# Mutations in a minibinder against a Copia-like domain protein

The target is Retrotransposon Copia-like N-terminal domain-containing protein.

Target sequence: MSGGEDLPKKPTAPKDTFSSETDSSTSPFYLHHSDSPGIVLVTQPLTGDNYPSWNRAMTMALEAKNKLGFVDGTINEPTSNSTLFTIWSRCNSMVLSWILNALSKDIANSVVFMKTACNVWINLKDRFSQFNAPWIFEI

Starting binder sequence: SMAEDVAILRKYGNLVDQLRDLFEMVEELEDPQEKIDVLTLLIAVAEGEVAEAEAAIANGEPSNYTPEEVEELKELIEEMKAKRAALQ

A model of the two together, with the target as the first chain:
């Protein structure tokens, strides 16, 4: 009986609709055509007083884009001679642009010359988490 | 280096799956030279993994890949080489 040879129904659903938890690895270096430097990932820009809610929203957005590794230190900059460096650099610039678009103007201006998304992320955490009170140390 | 690139790619999942994802990305790049550069990286990574797996099997050592996965890598290498050739 030859009916059993059509058993595997076909992987008609590529991974784009719903990620199987065991097989859904999308490279963090993948850039989807909808990933534009101009997109706005969070509805409320960082203004200083909203860091916890901003950080949570931005973290969730970066996780959804599979780009959180560019800010949390898990995807380190490759050496400059690496072919992967070019791809990494495009991803870093994309994430950096998304972060800058999510900041109020004054905060964005204060970090605009920083070269890596990770360094900006650390800078914002250091400045706007509740443990930074520089007036205490300057007195 | 290629070893550093492989280590970075492996951190985020199965290397064969990573290679397939990045091969699909090539269709979405705009610059033909970027397509060629990505394909060249992916081919070099995949060829290195096949060589390591075949050497391990020849030495009677455990391989990171099943024989089926090695054949998948070889097929993927040929697909990537054909795509790169069409761009050149």
């Amino acid at each position: 009986m030859s009916g059993g040879e059509d058993l595997p129904k076909k992987p008609t659903a590529p991974k784009d609709t719903f990620s199987s938890e065991t097989d859904s690895s999308t490279s963090p270096f993948y850039l989807h055509h909808s990933d534009s430097p101009g997109i706005v990932l969070v509805t409320q820009p960082l203004t200083g007083d909203n860091y916890p809610s901003w950080n949570r929203a931005m973290t969730m957005a970066l996780e959804a884009k599979n780009k959180l590794g560019f800010v949390d230190g898990t995807i380190n900059e490759p050496t400059s001679n690496s072919t992967l460096f070019t791809i990494w650099s495009r991803c870093n610039s994309m994430v950096l642009s998304w972060i800058l678009n999510a900041l109020s103007k004054d905060i964005a201006n204060s970090v605009v010359f920083m070269k890596t998304a990770c360094n900006v992320w650390i800078n914002l955490k250091d400045r706007f988490s509740q443990f930074n009170a520089p007036w205490i140390f300057e007195i | 280096s290629m070893a550093e690139d492989v280590a970075i790619l492996r951190k985020y999942g199965n290397l064969v799956d990573q290679l397939r994802d990045l091969f699909e990305m090539v269709e979405e790049l705009e610059d033909p030279q970027e397509k060629i550069d990505v394909l060249t990286l992916l081919i070099a990574v995949a060829e290195g993994e096949v060589a390591e797996a075949e050497a391990a099997i020849a030495n009677g050592e455990p391989s990171n890949y099943t024989p089926e996965e090695v054949e998948e890598l070889k097929e993927l290498i040929e697909e990537m080489k054909a795509k790169r050739a069409a761009l050149q």

All structures and binding outcomes here are computed, and none is measured.

## 1. Candidate p.Gln18Asp, p.Glu69Asp

With p.Gln18Asp and p.Glu69Asp, predicted affinity decreases from that of the starting design, which is retained. In binder helix 2, Gln18 rests against target Ser27 and hydrogen-bonds to it, while Glu69 in helix 4 makes no lasting contact. The candidate has no reliable placement on the target. The shorter, charged Asp18 may serve Ser27 poorly, but the two mutations are not separated.

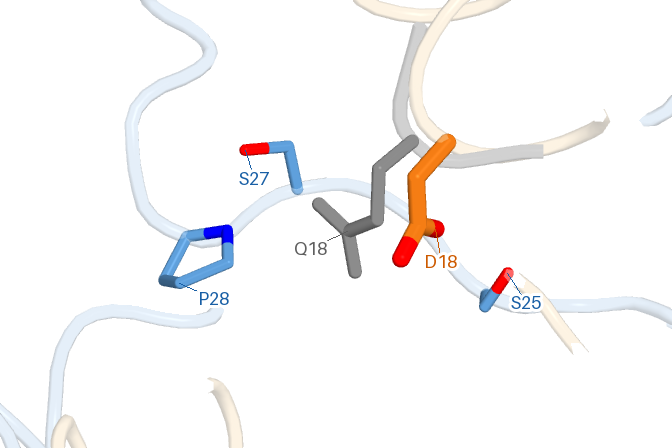
Close-up of p.Gln18Asp on the earlier pose, with the old side chain gray, the new one orange, and target Ser25, Ser27 and Pro28 blue. Here and below, any dashes link polar atoms that lie close in one sampled model; the description keeps to bonds found in a majority of the models.

## 2. Candidate p.Met80Gln

The binder is changed by p.Met80Gln, and modelled binding is impaired. Binder Met80, in helix 4, has no stable target contact, and the candidate's binding mode is uncertain, so contacts do not explain the loss. The starting design stays.

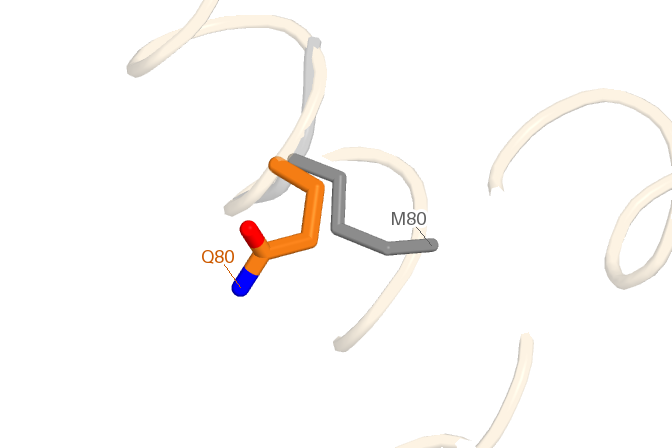
p.Met80Gln on the earlier pose, with no target residue close enough to draw.

## 3. Candidate p.Asp5Phe, p.Ile8His

The binding prediction for p.Asp5Phe with p.Ile8His is a loss, and neither is kept. In binder helix 1, Asp5 hydrogen-bonds to target Ser82 and the Leu84 backbone, while Ile8 nestles against target Phe29, Pro78 and Leu84. No dependable complex emerges for the candidate. Phenylalanine cannot replace those hydrogen bonds, and histidine may be too polar for the hydrophobic patch, so either could be responsible.

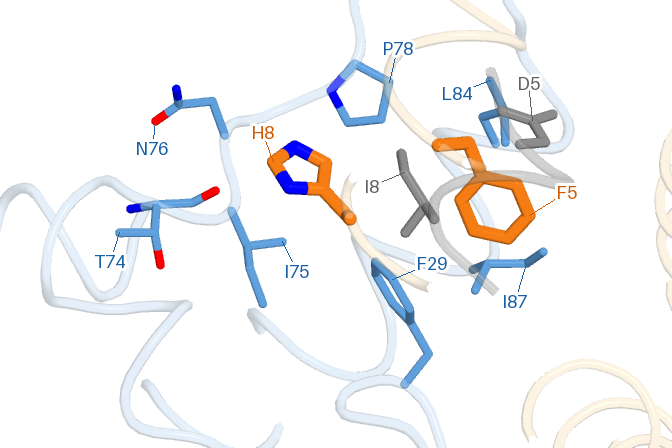
p.Asp5Phe and p.Ile8His, with target residues including Phe29, Pro78 and Leu84.

## 4. Candidate p.Leu29Tyr

Next to the starting design, the p.Leu29Tyr candidate is predicted to bind better, and the mutation is carried forward. Leu29, in a binder loop, has no steady partner on the target, whereas Tyr29 lies against target Arg90. An aromatic ring pairs well with arginine's flat, positive group, which plausibly outweighs a lost hydrogen bond between binder Asp21 and the target Ser27 backbone.

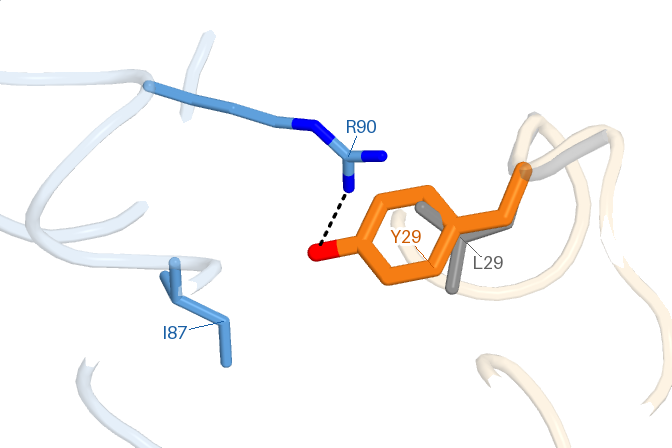
p.Leu29Tyr on the new pose, with target Ile87 and Arg90.

## 5. Candidate p.Glu72Asp

With p.Glu72Asp, affinity is expected to increase, making this the best design so far. Neither residue at this helix 4 position engages the target consistently. Elsewhere, binder Asp21 gains hydrogen bonds to target Ser25 and the Thr26 backbone, but the contacts do not show how the mutation would cause this.

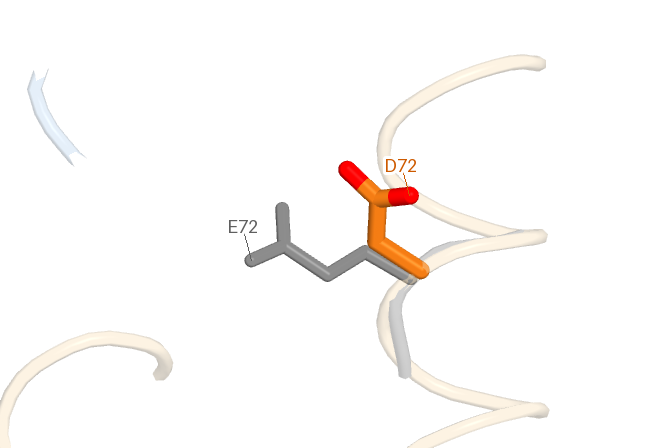
p.Glu72Asp on the new pose, with no target residue within drawing range.

## 6. Candidate p.Ile8Tyr, p.Glu28Asn

The binder receives p.Ile8Tyr and p.Glu28Asn, and a large enhancement of predicted binding follows. Both are carried forward. Binder Tyr8 keeps isoleucine's contacts with target Phe29, Pro78 and Leu84 and adds a hydrogen bond to the Asn76 backbone. In binder helix 2, Glu28 touches and hydrogen-bonds to target His33, whereas Asn28 only grazes Leu31 and His33.

The binder also shifts. Its Glu4 meets target Ser80, and its Asp5 trades hydrogen bonds with target Ser82 and the Thr83 and Leu84 backbone for bonds to Ser80 and Asn81. Tyrosine's ring and hydroxyl seem suited to a hydrophobic patch edged by backbone, although the gain belongs to the pair of mutations.

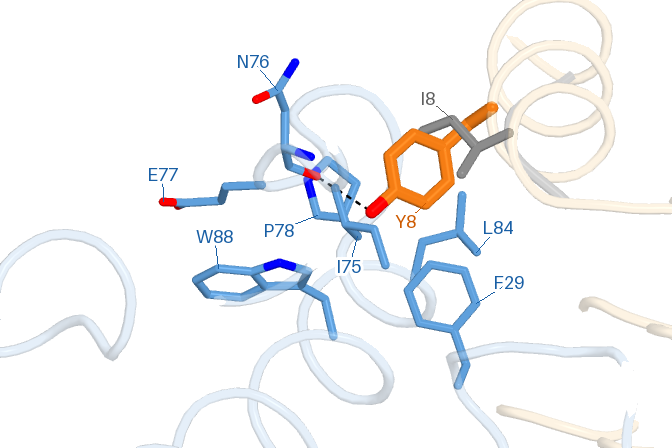
p.Ile8Tyr, with target residues including Phe29, Asn76, Pro78 and Leu84.

## 7. Candidate p.Asp5Ile, p.Leu22Glu

The computed result for p.Asp5Ile with p.Leu22Glu is a large loss of binding, and both are dropped. Binder Asp5 hydrogen-bonds to target Ser80 and Asn81, and Leu22 in helix 2 leans on target Phe29. The candidate cannot be placed reliably. Removing a hydrogen-bonding side chain and putting a charge beside phenylalanine could both contribute.

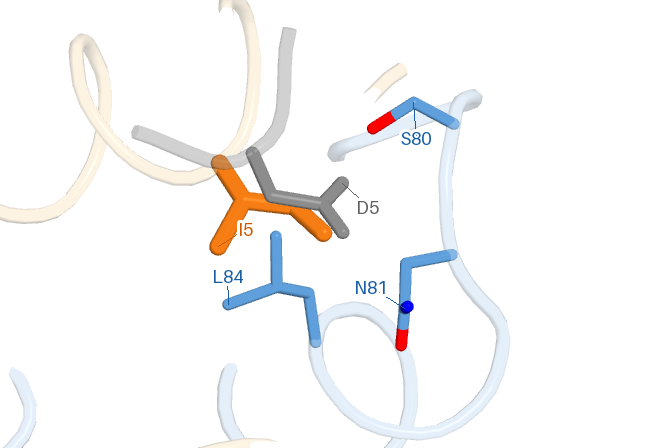
p.Asp5Ile on the earlier pose, with target Ser80, Asn81 and Leu84.

## 8. Candidate p.Tyr29Lys

Compared with the best design so far, p.Tyr29Lys is predicted to bind far worse, so tyrosine stays. The ring that meets target Arg90 is gone, and no clear binding mode remains. Lysine's positive charge probably repels the arginine.

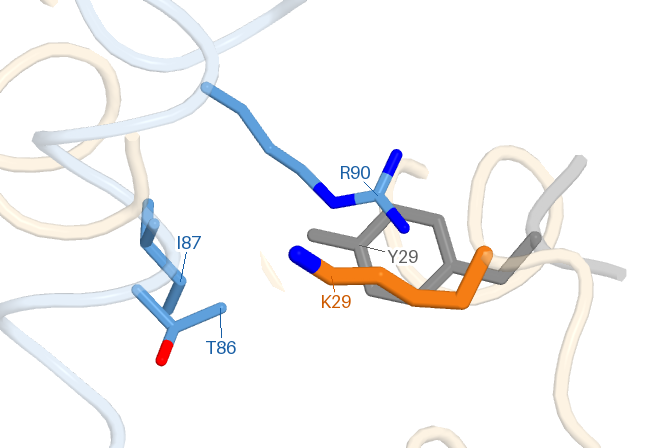
p.Tyr29Lys on the earlier pose, with target Thr86, Ile87 and Arg90.

## 9. Candidate p.Asp37Glu

With p.Asp37Glu, predicted affinity stays about the same, and the mutation is not adopted. Either acid at this position in binder helix 3 only brushes target Thr83, so the extra length appears to add little.

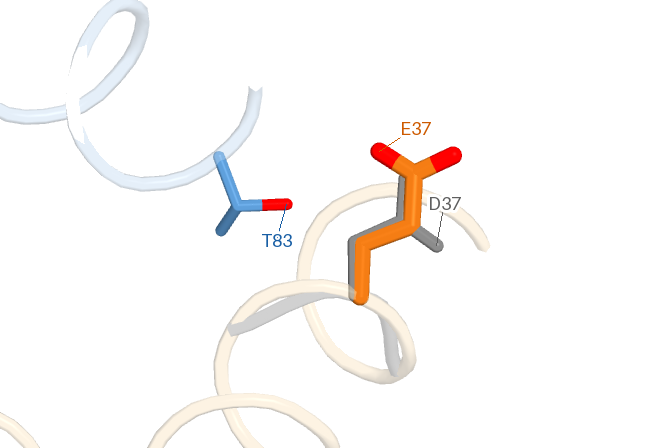
p.Asp37Glu on the new pose, with target Thr83.

## 10. Candidate p.Tyr8Ser

The binder is changed by p.Tyr8Ser, and severe impairment of modelled binding follows. The candidate's placement is uncertain. Serine keeps a hydroxyl but is presumably too short to cover target Phe29, Pro78 and Leu84 or to reach the Asn76 backbone. Binder Tyr8 is retained.

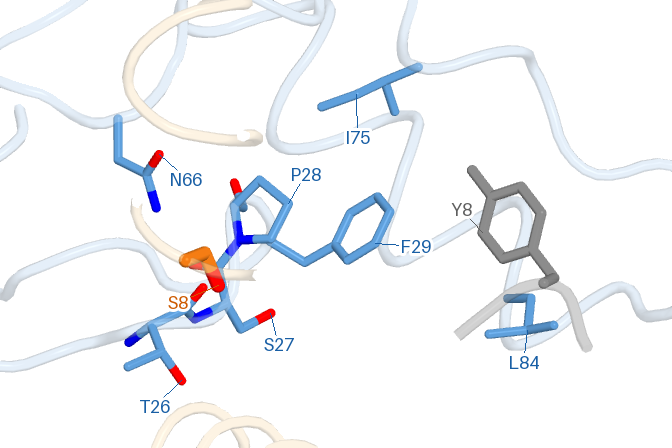
p.Tyr8Ser on the earlier pose, with target residues including Phe29, Ile75 and Leu84.

## 11. Candidate p.Tyr8Thr, p.Glu34Asp

The binding prediction for p.Tyr8Thr with p.Glu34Asp is a large loss, and neither is kept. Binder Thr8 holds none of tyrosine's contacts, and Asp34 in helix 3 lacks the salt bridge that Glu34 forms with target Arg90. The binder moves, parting its Glu4 from target Ser80 and its Asp5 from target Asn81. Both replacements may be too short.

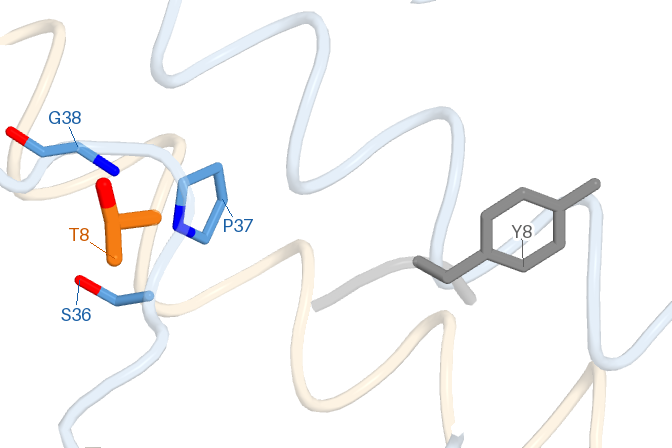
p.Tyr8Thr on the new pose, with target Ser36, Pro37 and Gly38.

## 12. Candidate p.Asp17Tyr

Next to the best design so far, p.Asp17Tyr is expected to bind far worse and is discarded. Asp17, in binder helix 2, has no persistent target contact, and the candidate yields no trustworthy complex. Contacts leave this result unexplained.

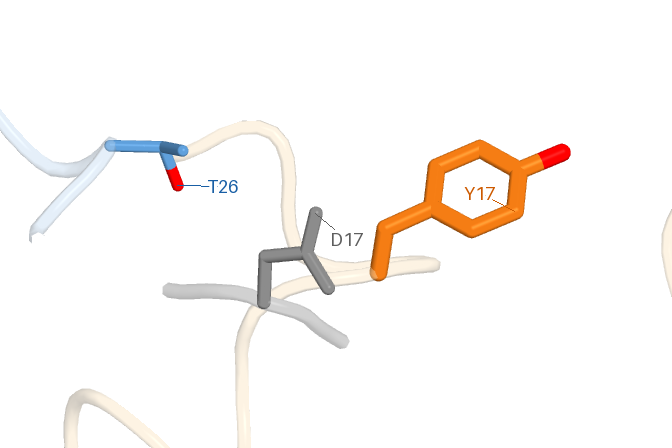
p.Asp17Tyr on the earlier pose, with target Thr26.

## 13. Candidate p.Lys11Ala

With p.Lys11Ala, computed affinity falls sharply, so lysine stays. Lys11, in binder helix 1, only skims target Thr74 and Asn76, yet the alanine candidate has no well-defined placement. Such light contacts do not account for so large a loss, though the lysine's charge might matter.

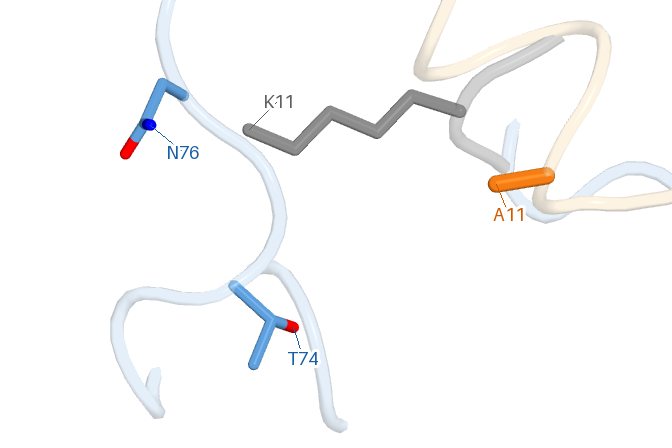
p.Lys11Ala on the earlier pose, with target Thr74 and Asn76.

## 14. Candidate p.Asp21Glu, p.Asp37Glu

The binder takes p.Asp21Glu and p.Asp37Glu, and predicted binding is greatly impaired. Neither is kept. In binder helix 2, Asp21 hydrogen-bonds to the target Ser27 backbone and sits against Ser27 and Tyr30, while the candidate's contacts cannot be assigned. Since p.Asp37Glu alone changes little, p.Asp21Glu is the likelier cause, perhaps because the longer acid overshoots its backbone partner.

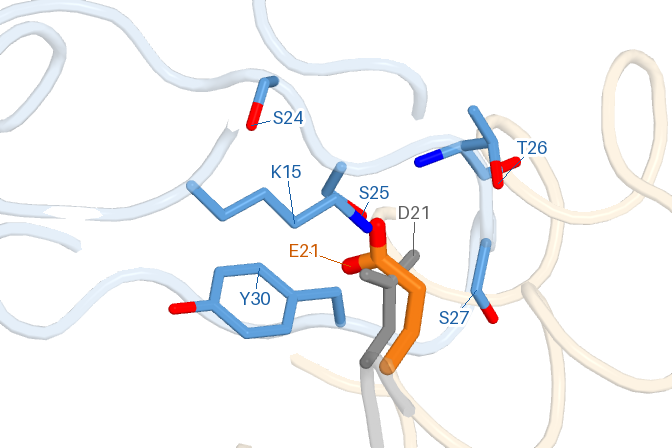
p.Asp21Glu on the earlier pose, with target residues including Thr26, Ser27 and Tyr30.

## 15. Candidate p.Tyr29Trp, p.Leu41Gly

The modelled outcome of p.Tyr29Trp with p.Leu41Gly is a loss of binding, and both are dropped. Binder Trp29 keeps the contact with target Arg90 and adds Thr86 and Ile87. In binder helix 3, however, Leu41 covers target Thr83 and Leu84, whereas Gly41 scarcely reaches Thr83.

The binder shifts, bringing its Leu22 and Met25 onto target Ile87 while its Asp5 exchanges hydrogen bonds to target Ser80 and Asn81 for one to Ser82. Glycine removes hydrophobic surface and tends to destabilize helices, which may explain the loss. Tryptophan's own effect is unknown.

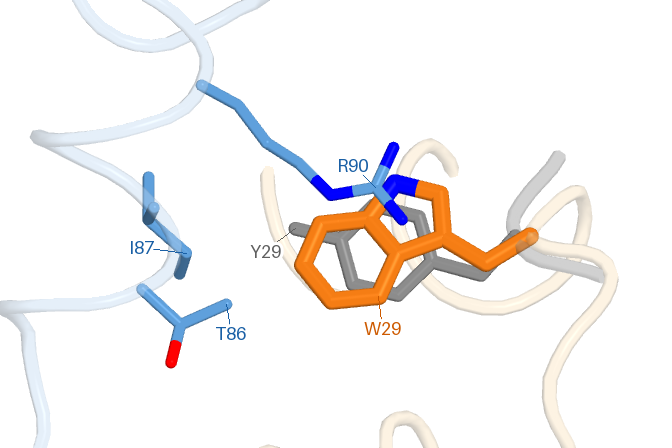
p.Tyr29Trp, with target Thr86, Ile87 and Arg90.

## 16. Candidate p.Gln18Met, p.Leu41Glu

Against the best design so far, the candidate with p.Gln18Met and p.Leu41Glu is predicted to bind far worse and is set aside. Binder Met18 meets target Phe29 in place of glutamine's hydrogen bond to Ser27. Binder Glu41 hydrogen-bonds to target Thr83 but gives up leucine's packing with Thr83 and Leu84. As the binder moves, its Glu4 leaves target Ser80 and its Asp5 leaves target Asn81. The new contacts apparently fail to compensate, though neither mutation is isolated.

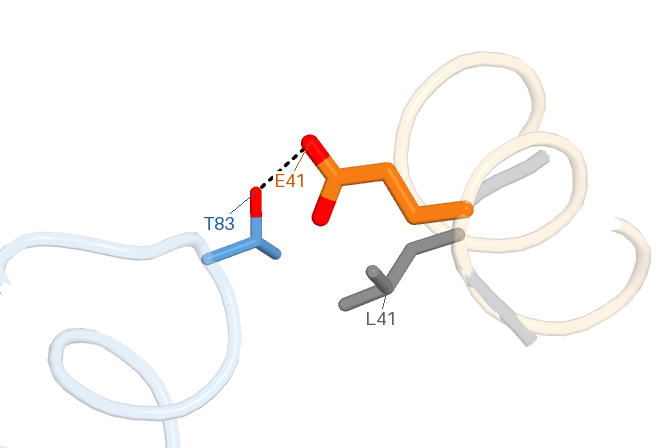
p.Leu41Glu on the new pose, with target Thr83.

## The overall best design and what the target favors

Candidate 6 is the overall best. It carries p.Ile8Tyr, p.Glu28Asn, p.Leu29Tyr and p.Glu72Asp, and is predicted to bind far better than the starting design, with a confidently modelled interface.

Final binder sequence: SMAEDVAYLRKYGNLVDQLRDLFEMVENYEDPQEKIDVLTLLIAVAEGEVAEAEAAIANGEPSNYTPEEVEDLKELIEEMKAKRAALQ

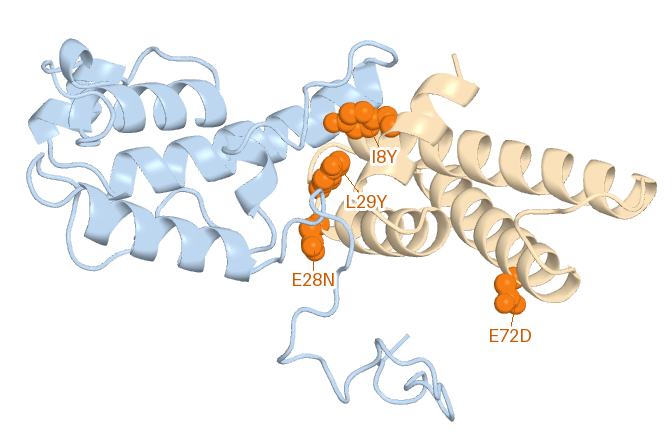
The final complex, with the target pale blue, the binder pale orange, and side chains that differ from the start as orange spheres.

The predictions favor a hydrophobic center in which binder Tyr8, Leu9, Tyr12 and Leu22 surround target Phe29. Beside it, binder Met25 covers target Tyr30 and Leu31, and binder Val38 and Leu41 cover target Thr83, Leu84 and Ile87. Tyrosine suits binder positions 8 and 12, where it also hydrogen-bonds to the target's loop backbone. Target Arg90 is best met by an aromatic ring at binder position 29, alongside glutamate at 34. At the polar edges, the favored design has Asp5 facing target Ser80 and Asn81, and Gln18 and Asp21 facing target Ser27.

The predictions disfavor a small residue at binder position 8 and lysine at 29. Paired mutations argue, less directly, against hydrophobic residues at 5, replacing Gln18, a longer acid at 21, glutamate at 22 or 41, and glycine at 41. The predictions also favor keeping binder Lys11, Asp17, Asp72 and Met80, although these make little or no contact with the target.